# Designing a minibinder for a DUF4313 domain-containing protein

The target, a DUF4313 domain-containing protein from the Terrabacteria group: MKESIGNFKGDNLYLTVASYQNNKRIYVGVDTEEESYADLTINLTDLMIPDEDYIFVNGDMTRDLRNFLEEKGIISESIETYQYNMGKYDMVQVDFDLLKQYDPDGFKDFKETKSKDMEI

The starting binder, 71 residues long: NIYDTEEFKQETYDFMEDVLENIKYMTIEELQDATRRLWGVFVNQKDKALKQSILEVVKIMNFAIIDLKNQ

Predicted structure:
């Protein structure tokens, strides 16, 4: 049973942590109790990142949901902005301790996938 | 500590200057190696001015890599 990150516009929200298959970068999704609500991350494979806990914010992320996630400390303020592929994407840092708190099984699977990838 | 020494910071600035002067001659692999080096400094560095310079140079290198892939 996952812990909710809080109530947003009448819905209790939850995090889903996984891995993108092609480069094993972290995926983070935002869900309600019943369905997927939004993807936080977008996998911009052409852009290198400083470390595994840096992500690009999905362009479809609404301002109010993004503000909510920042207030919870799940993501940082924008570190840098990239204008790329006719879109505008912010790079932010995500708090791995909070990802582990809110989706311990998904975070464990992400770390295990990362370890297997380095072995190959 | 080593990342905060004036000697290390100056070496990083000199490296970025060399990259910018030679970027048109660099291969994709060389650009990727330079990016990894600068990102390593970025995550361990406390100096905000140096971190901001790294962000700018890495952005230039990332787009140079993209341009080379599109040749």
């Amino acid at each position: 049973m996952k812990e909710s990150i809080g109530n947003f516009k009448g819905d209790n929200l939850y995090l889903t942590v996984a891995s993108y298959q092609n480069n094993k970068r972290i995926y983070v999704g935002v869900d309600t109790e019943e369905e997927s609500y939004a993807d936080l991350t977008i996998n911009l494979t052409d852009l290198m990142i400083p470390d595994e806990d840096y992500i690009f914010v999905n362009g479809d992320m609404t301002r109010d949901l993004r503000n909510f996630l920042e207030e919870k400390g799940i993501i940082s303020e924008s570190i840098e902005t990239y204008q790329y592929n006719m879109g505008k994407y912010d790079m932010v840092q995500v708090d791995f301790d909070l990802l582990k708190q809110y989706d311990p099984d998904g975070f464990k699977d992400f770390k295990e996938t990362k370890s297997k990838d380095m072995e190959i | 500590n080593i990342y905060d020494t004036e000697e290390f910071k100056q070496e990083t600035y000199d490296f970025m200057e060399d990259v910018l002067e030679n970027i048109k001659y660099m291969t994709i692999e060389e650009l990727q190696d330079a990016t990894r080096r600068l990102w390593g400094v970025f995550v361990n560095q406390k100096d905000k001015a140096l971190k901001q310079s790294i962000l700018e140079v890495v952005k230039i290198m990332n787009f140079a890599i993209i341009d080379l892939k599109n040749q």

The site on the target comprises a loop from D46 to D51 and the strand residues Y54, I79 to Y84, and M91. The binder's helix 2 lies mainly against the loop, where its W39 packs on M48, I49, P50 and M91 and hydrogen-bonds to the M48 backbone. Helix 3 follows the strand containing Y82 and also reaches D46 and L47.

All structures and binding effects here, however plausible, are computed predictions and not measurements. Each mutant is compared with its parent, the best design so far.

1. What does K to V at position 59, in helix 3, do? Predicted binding is greatly reduced. The binder's K59 packs on target E80 and Y82, forms a salt bridge with E80 and hydrogen-bonds to the T81 backbone. Valine keeps the packing but makes neither polar bond, and binder F63 loses contact with Y82. Lysine's reach and charged tip both seem to matter, and K59 stays.

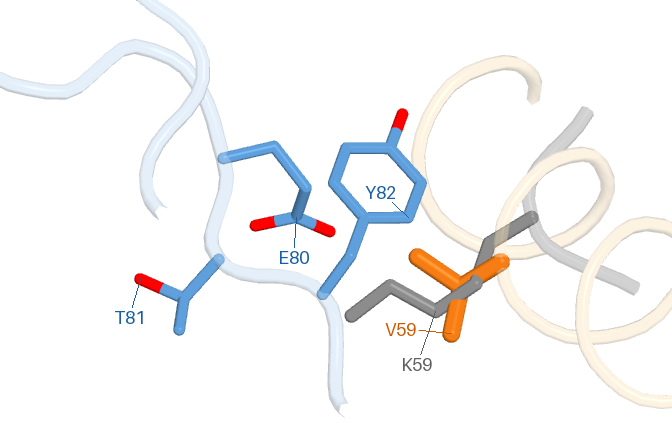
K to V at position 59 beside target E80, T81 and Y82, with the old side chain gray, the new one orange and target residues blue. The close-ups each come from a single predicted structure, whose polar contacts are dashed; the description keeps to bonds found in a majority of the models.

2. How does R to K at position 36, in helix 2, fare? Predicted binding is essentially unchanged. Arginine rests against target M48, whereas lysine only grazes it. Both are long and positively charged, and neither forms a salt bridge with the target, so the exchange probably alters little. The parent is kept.

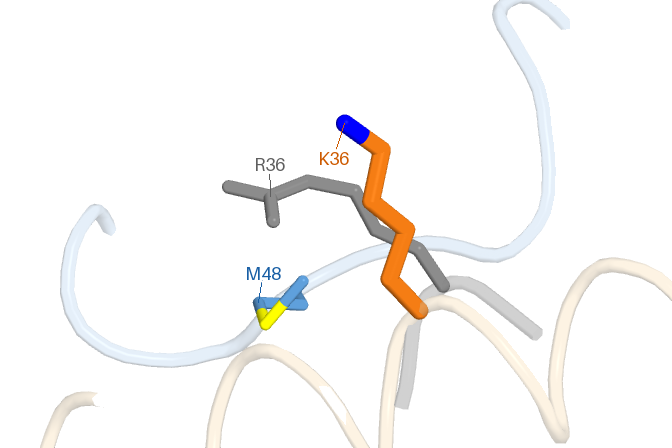
R to K at position 36 beside target M48.

3. What follows from T to S at position 5, in a loop? The mutation is predicted to be harmless, but brings no gain and is not kept. Neither residue holds a steady contact with the target, so the missing methyl group costs the interface no packing.

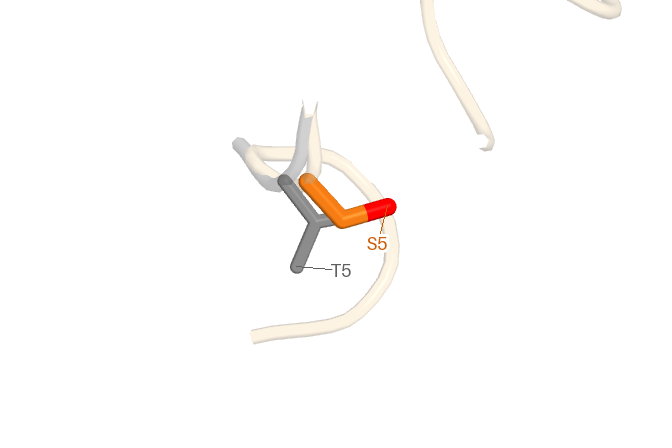
T to S at position 5, with no target residue near enough to draw.

4. What about R to L at position 36? Predicted binding is improved. Leucine packs on target M48 as arginine does, but offers a purely nonpolar surface, plausibly a better match for methionine. Elsewhere, binder Q32 gains a hydrogen bond to the target's D46 backbone, N62 meets Y82, and K69 packs on D46. Binder F42 loses P50 and Y54, and F63 loses Y82, so the benefit may not be purely local. This mutant becomes the parent.

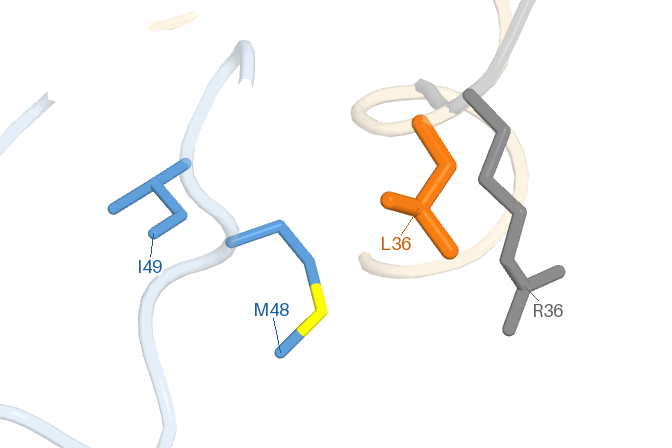
R to L at position 36 beside target M48 and I49.

5. What is the effect of L to E at position 36? The predicted effect is negative. Leucine's packing on target M48 disappears, and glutamate finds no steady contact in its place. A carboxylate prefers water to a methionine side chain, which likely explains the loss. L36 stays.

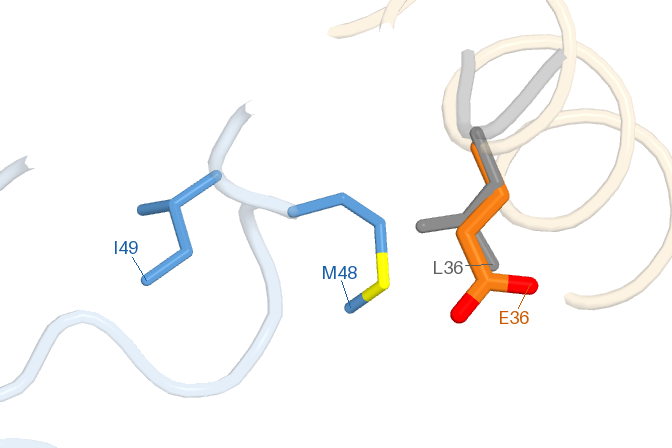
L to E at position 36 beside target M48 and I49.

6. And L to F at position 36? Predicted binding is much weaker. Phenylalanine still packs on target M48, though binder Q32 loses its hydrogen bond to the D46 backbone. The contacts hardly account for so large a drop, but the rigid ring may be too bulky. Being nonpolar is apparently not enough, and leucine remains.

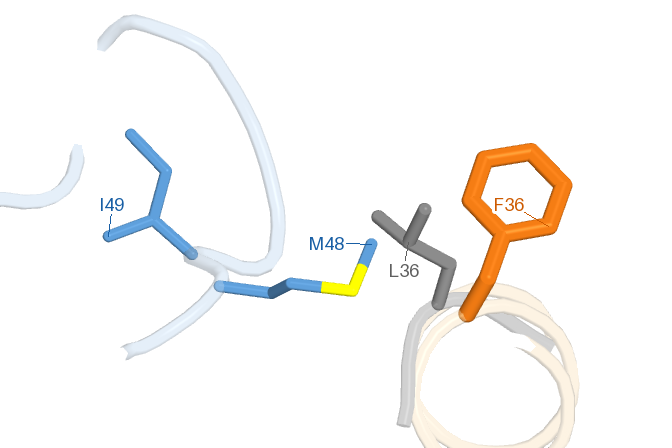
L to F at position 36 beside target M48 and I49.

7. How does E to L at position 56, in helix 3, compare? Predicted binding is about the same. Glutamate only brushes target E80, and leucine makes no lasting contact. Removing a negative charge near another could relieve repulsion, but this pair is probably too loosely associated to matter. The parent stands.

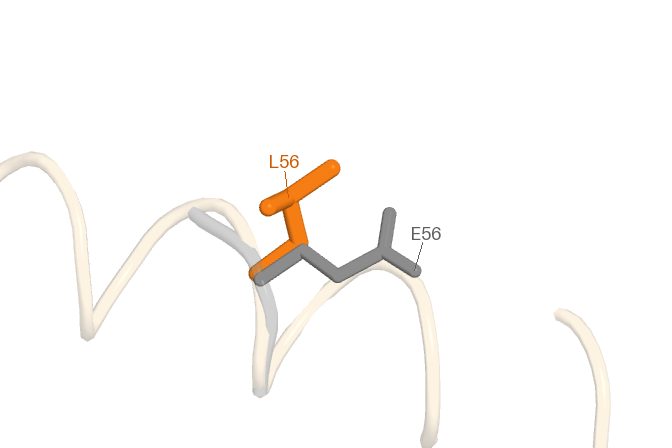
E to L at position 56, with no target residue near enough to draw.

8. What happens with L to V at position 36? The predicted effect is neutral. Valine is one carbon smaller yet still packs on target M48, suggesting that a compact aliphatic group is sufficient. With nothing gained, leucine is retained.

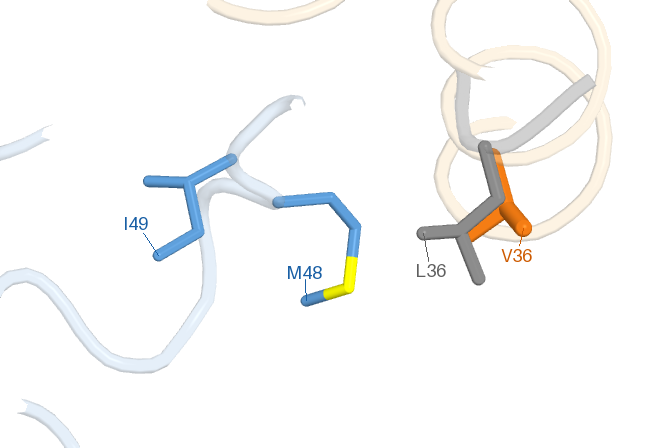
L to V at position 36 beside target M48 and I49.

9. What comes of N to H at position 70, in helix 3? The mutation is predicted to be harmful. Asparagine has a glancing contact with target N85, and histidine has no steady partner. Binder F42 regains P50 and Y54, but Q32 loses its hydrogen bond to the D46 backbone and K69 its packing on D46. The cost may be indirect, though these contacts do not settle its cause. N70 stays.

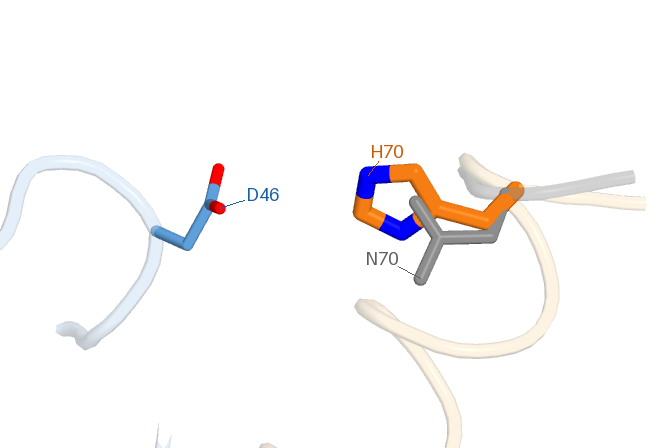
N to H at position 70 with target D46, the old binder laid onto the new pose.

10. What does T to F at position 35, in helix 2, do? Predicted binding is weaker. Threonine packs on target M48; phenylalanine reaches I49 too, and the binder shifts. Its F42 gains contact with target P50 and D51, and its L55 with P50. However, binder L36 leaves M48, and the hydrogen bonds from W39 to the M48 backbone and from Q32 to the D46 backbone are lost. The ring seems to dislodge helix 2 from its seat, and the mutation is dropped.

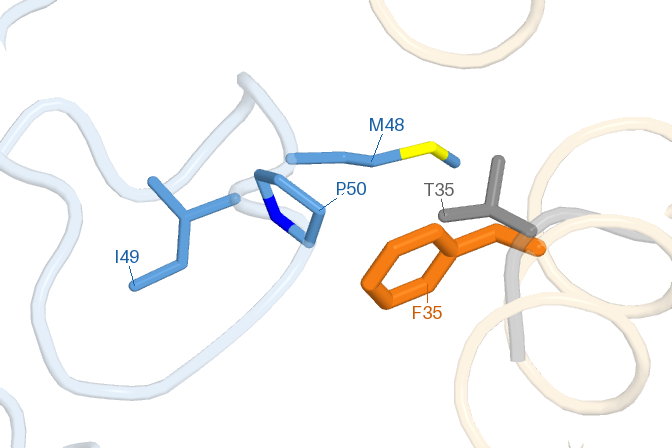
T to F at position 35 beside target M48, I49 and P50, the old binder laid onto the new pose.

11. How does N to Q at position 62, in helix 3, fare? Predicted binding is stronger. Asparagine packs on target L47 and Y82. Glutamine keeps both contacts, adds M48, and hydrogen-bonds to the M48 backbone and to Y82. One extra methylene apparently lets the amide bridge the target's loop and strand.

Binder F42 also recovers P50 and Y54, and F63 recovers Y82. These gains seem to outweigh losses at target D46: the hydrogen bond from Q32, and the packing and salt bridge from K69. This mutant, carrying L36 and Q62, becomes the parent.

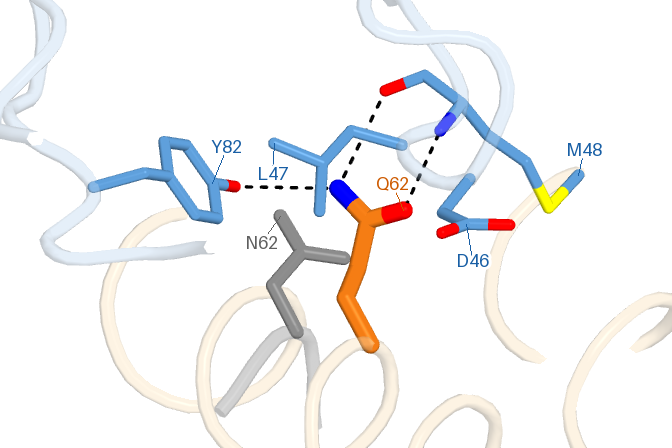
N to Q at position 62 beside target D46, L47, M48 and Y82.

12. What about K to S at position 59? Predicted binding is reduced. Serine scarcely reaches target E80 and Y82, and loses lysine's salt bridge to E80 and hydrogen bond to the T81 backbone. Binder Q62 also loses its hydrogen bond to Y82. Like valine, serine is short and uncharged, so polarity alone seems unable to replace lysine. K59 stays.

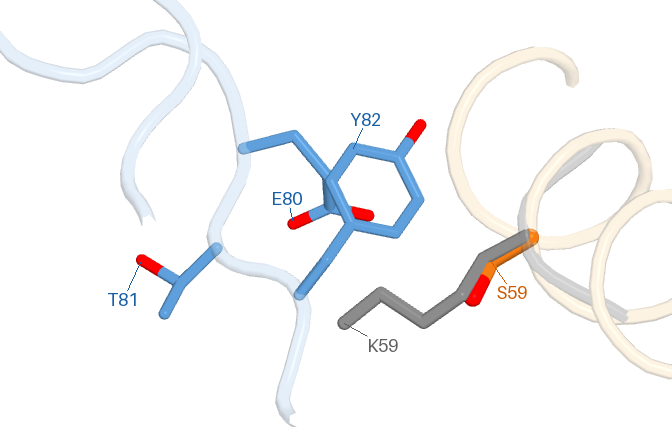
K to S at position 59 beside target E80, T81 and Y82.

13. What follows from F to L at position 63, in helix 3? Predicted binding is roughly unchanged. Phenylalanine lies against target Y82, Q83 and Y84, which leucine only skims, and binder V43 loses contact with Y54. The ring may contribute less than its contacts suggest. The parent is kept.

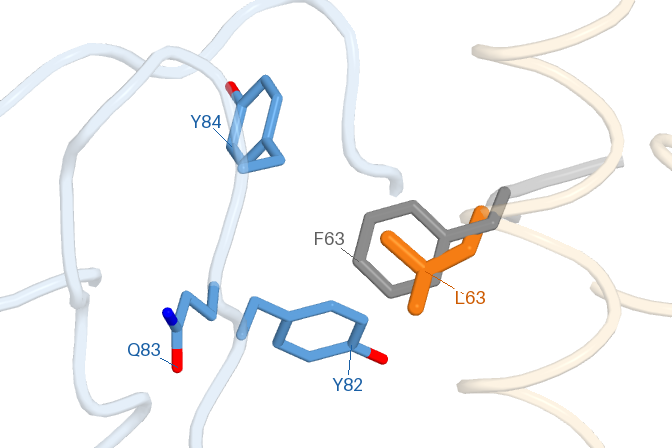
F to L at position 63 beside target Y82, Q83 and Y84.

14. What is the effect of F to M at position 42, in helix 2? The predicted effect is strongly negative. Phenylalanine packs on target P50 and Y54, while methionine makes only faint contact. The disruption spreads: binder W39 loses its hydrogen bond to the M48 backbone and its packing on M91, and V43 loses P50. A flat ring suits proline and tyrosine, and may brace its neighbors as a flexible chain cannot. F42 stays.

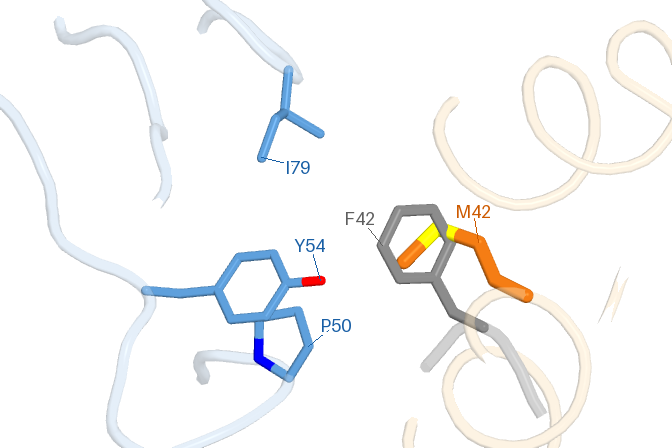
F to M at position 42 beside target P50, Y54 and I79.

15. How does L to V at position 36 fare with Q62 present? Predicted binding is again about the same. This time valine only grazes target M48, where leucine packs against it. Close contact may matter less here than being compact and uncharged. Leucine remains.

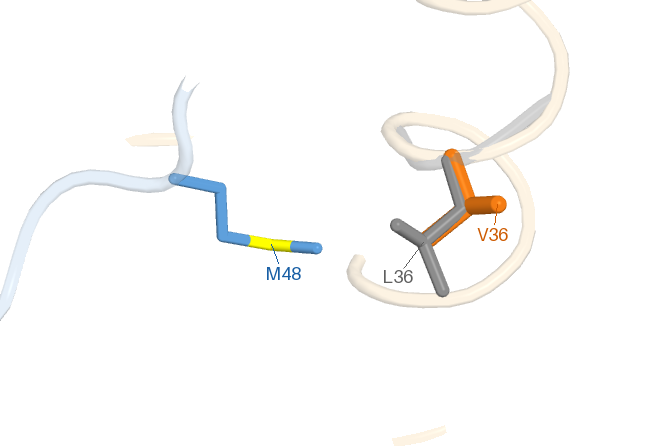
L to V at position 36 beside target M48.

16. What does Q to I at position 32, in helix 2, do? The mutation is predicted to be neither helpful nor harmful. Both residues pack on target M48, though binder Q62 loses its packing on Y82. Glutamine's hydrogen bond to target D46 is already absent in this parent, so its amide may be dispensable. The mutation is not kept.

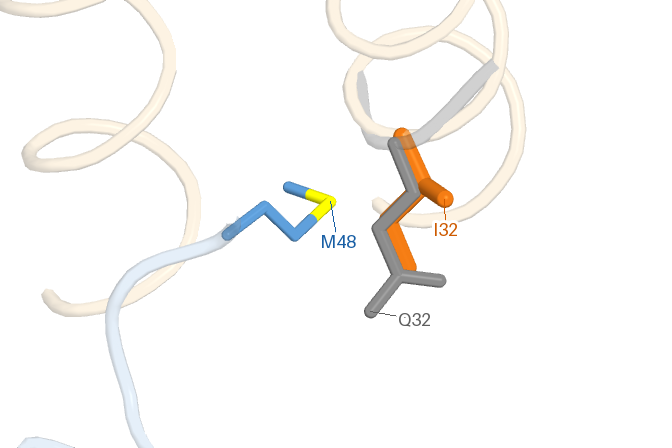
Q to I at position 32 beside target M48.

The best design is mutant 11, which combines R to L at position 36 with N to Q at position 62. Its interface is confidently modelled, and its predicted binding is much stronger than that of the starting binder.

Its sequence: NIYDTEEFKQETYDFMEDVLENIKYMTIEELQDATLRLWGVFVNQKDKALKQSILEVVKIMQFAIIDLKNQ

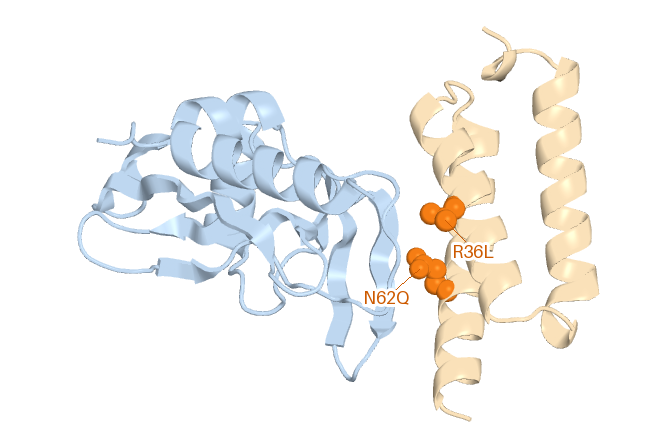
The final complex, with the target pale blue, the binder pale orange and the side chains that differ from the start as orange spheres.

What does this target want from a binder? Around target M48, the predictions favor a modest aliphatic side chain at binder position 36, leucine or valine, and a glutamine at 62 long enough to hydrogen-bond to both the M48 backbone and Y82. They favor phenylalanine at 42 against target P50 and Y54, and a long, positive lysine at 59 to engage E80 and the T81 backbone. Binder W39 is central to the modelled interface, though no mutant tests it. Positions 5, 32, 56 and 63 tolerate the substitutions tried.

The predictions argue against bulky rings at 35 or 36, glutamate at 36, methionine at 42, short uncharged residues at 59 and histidine at 70.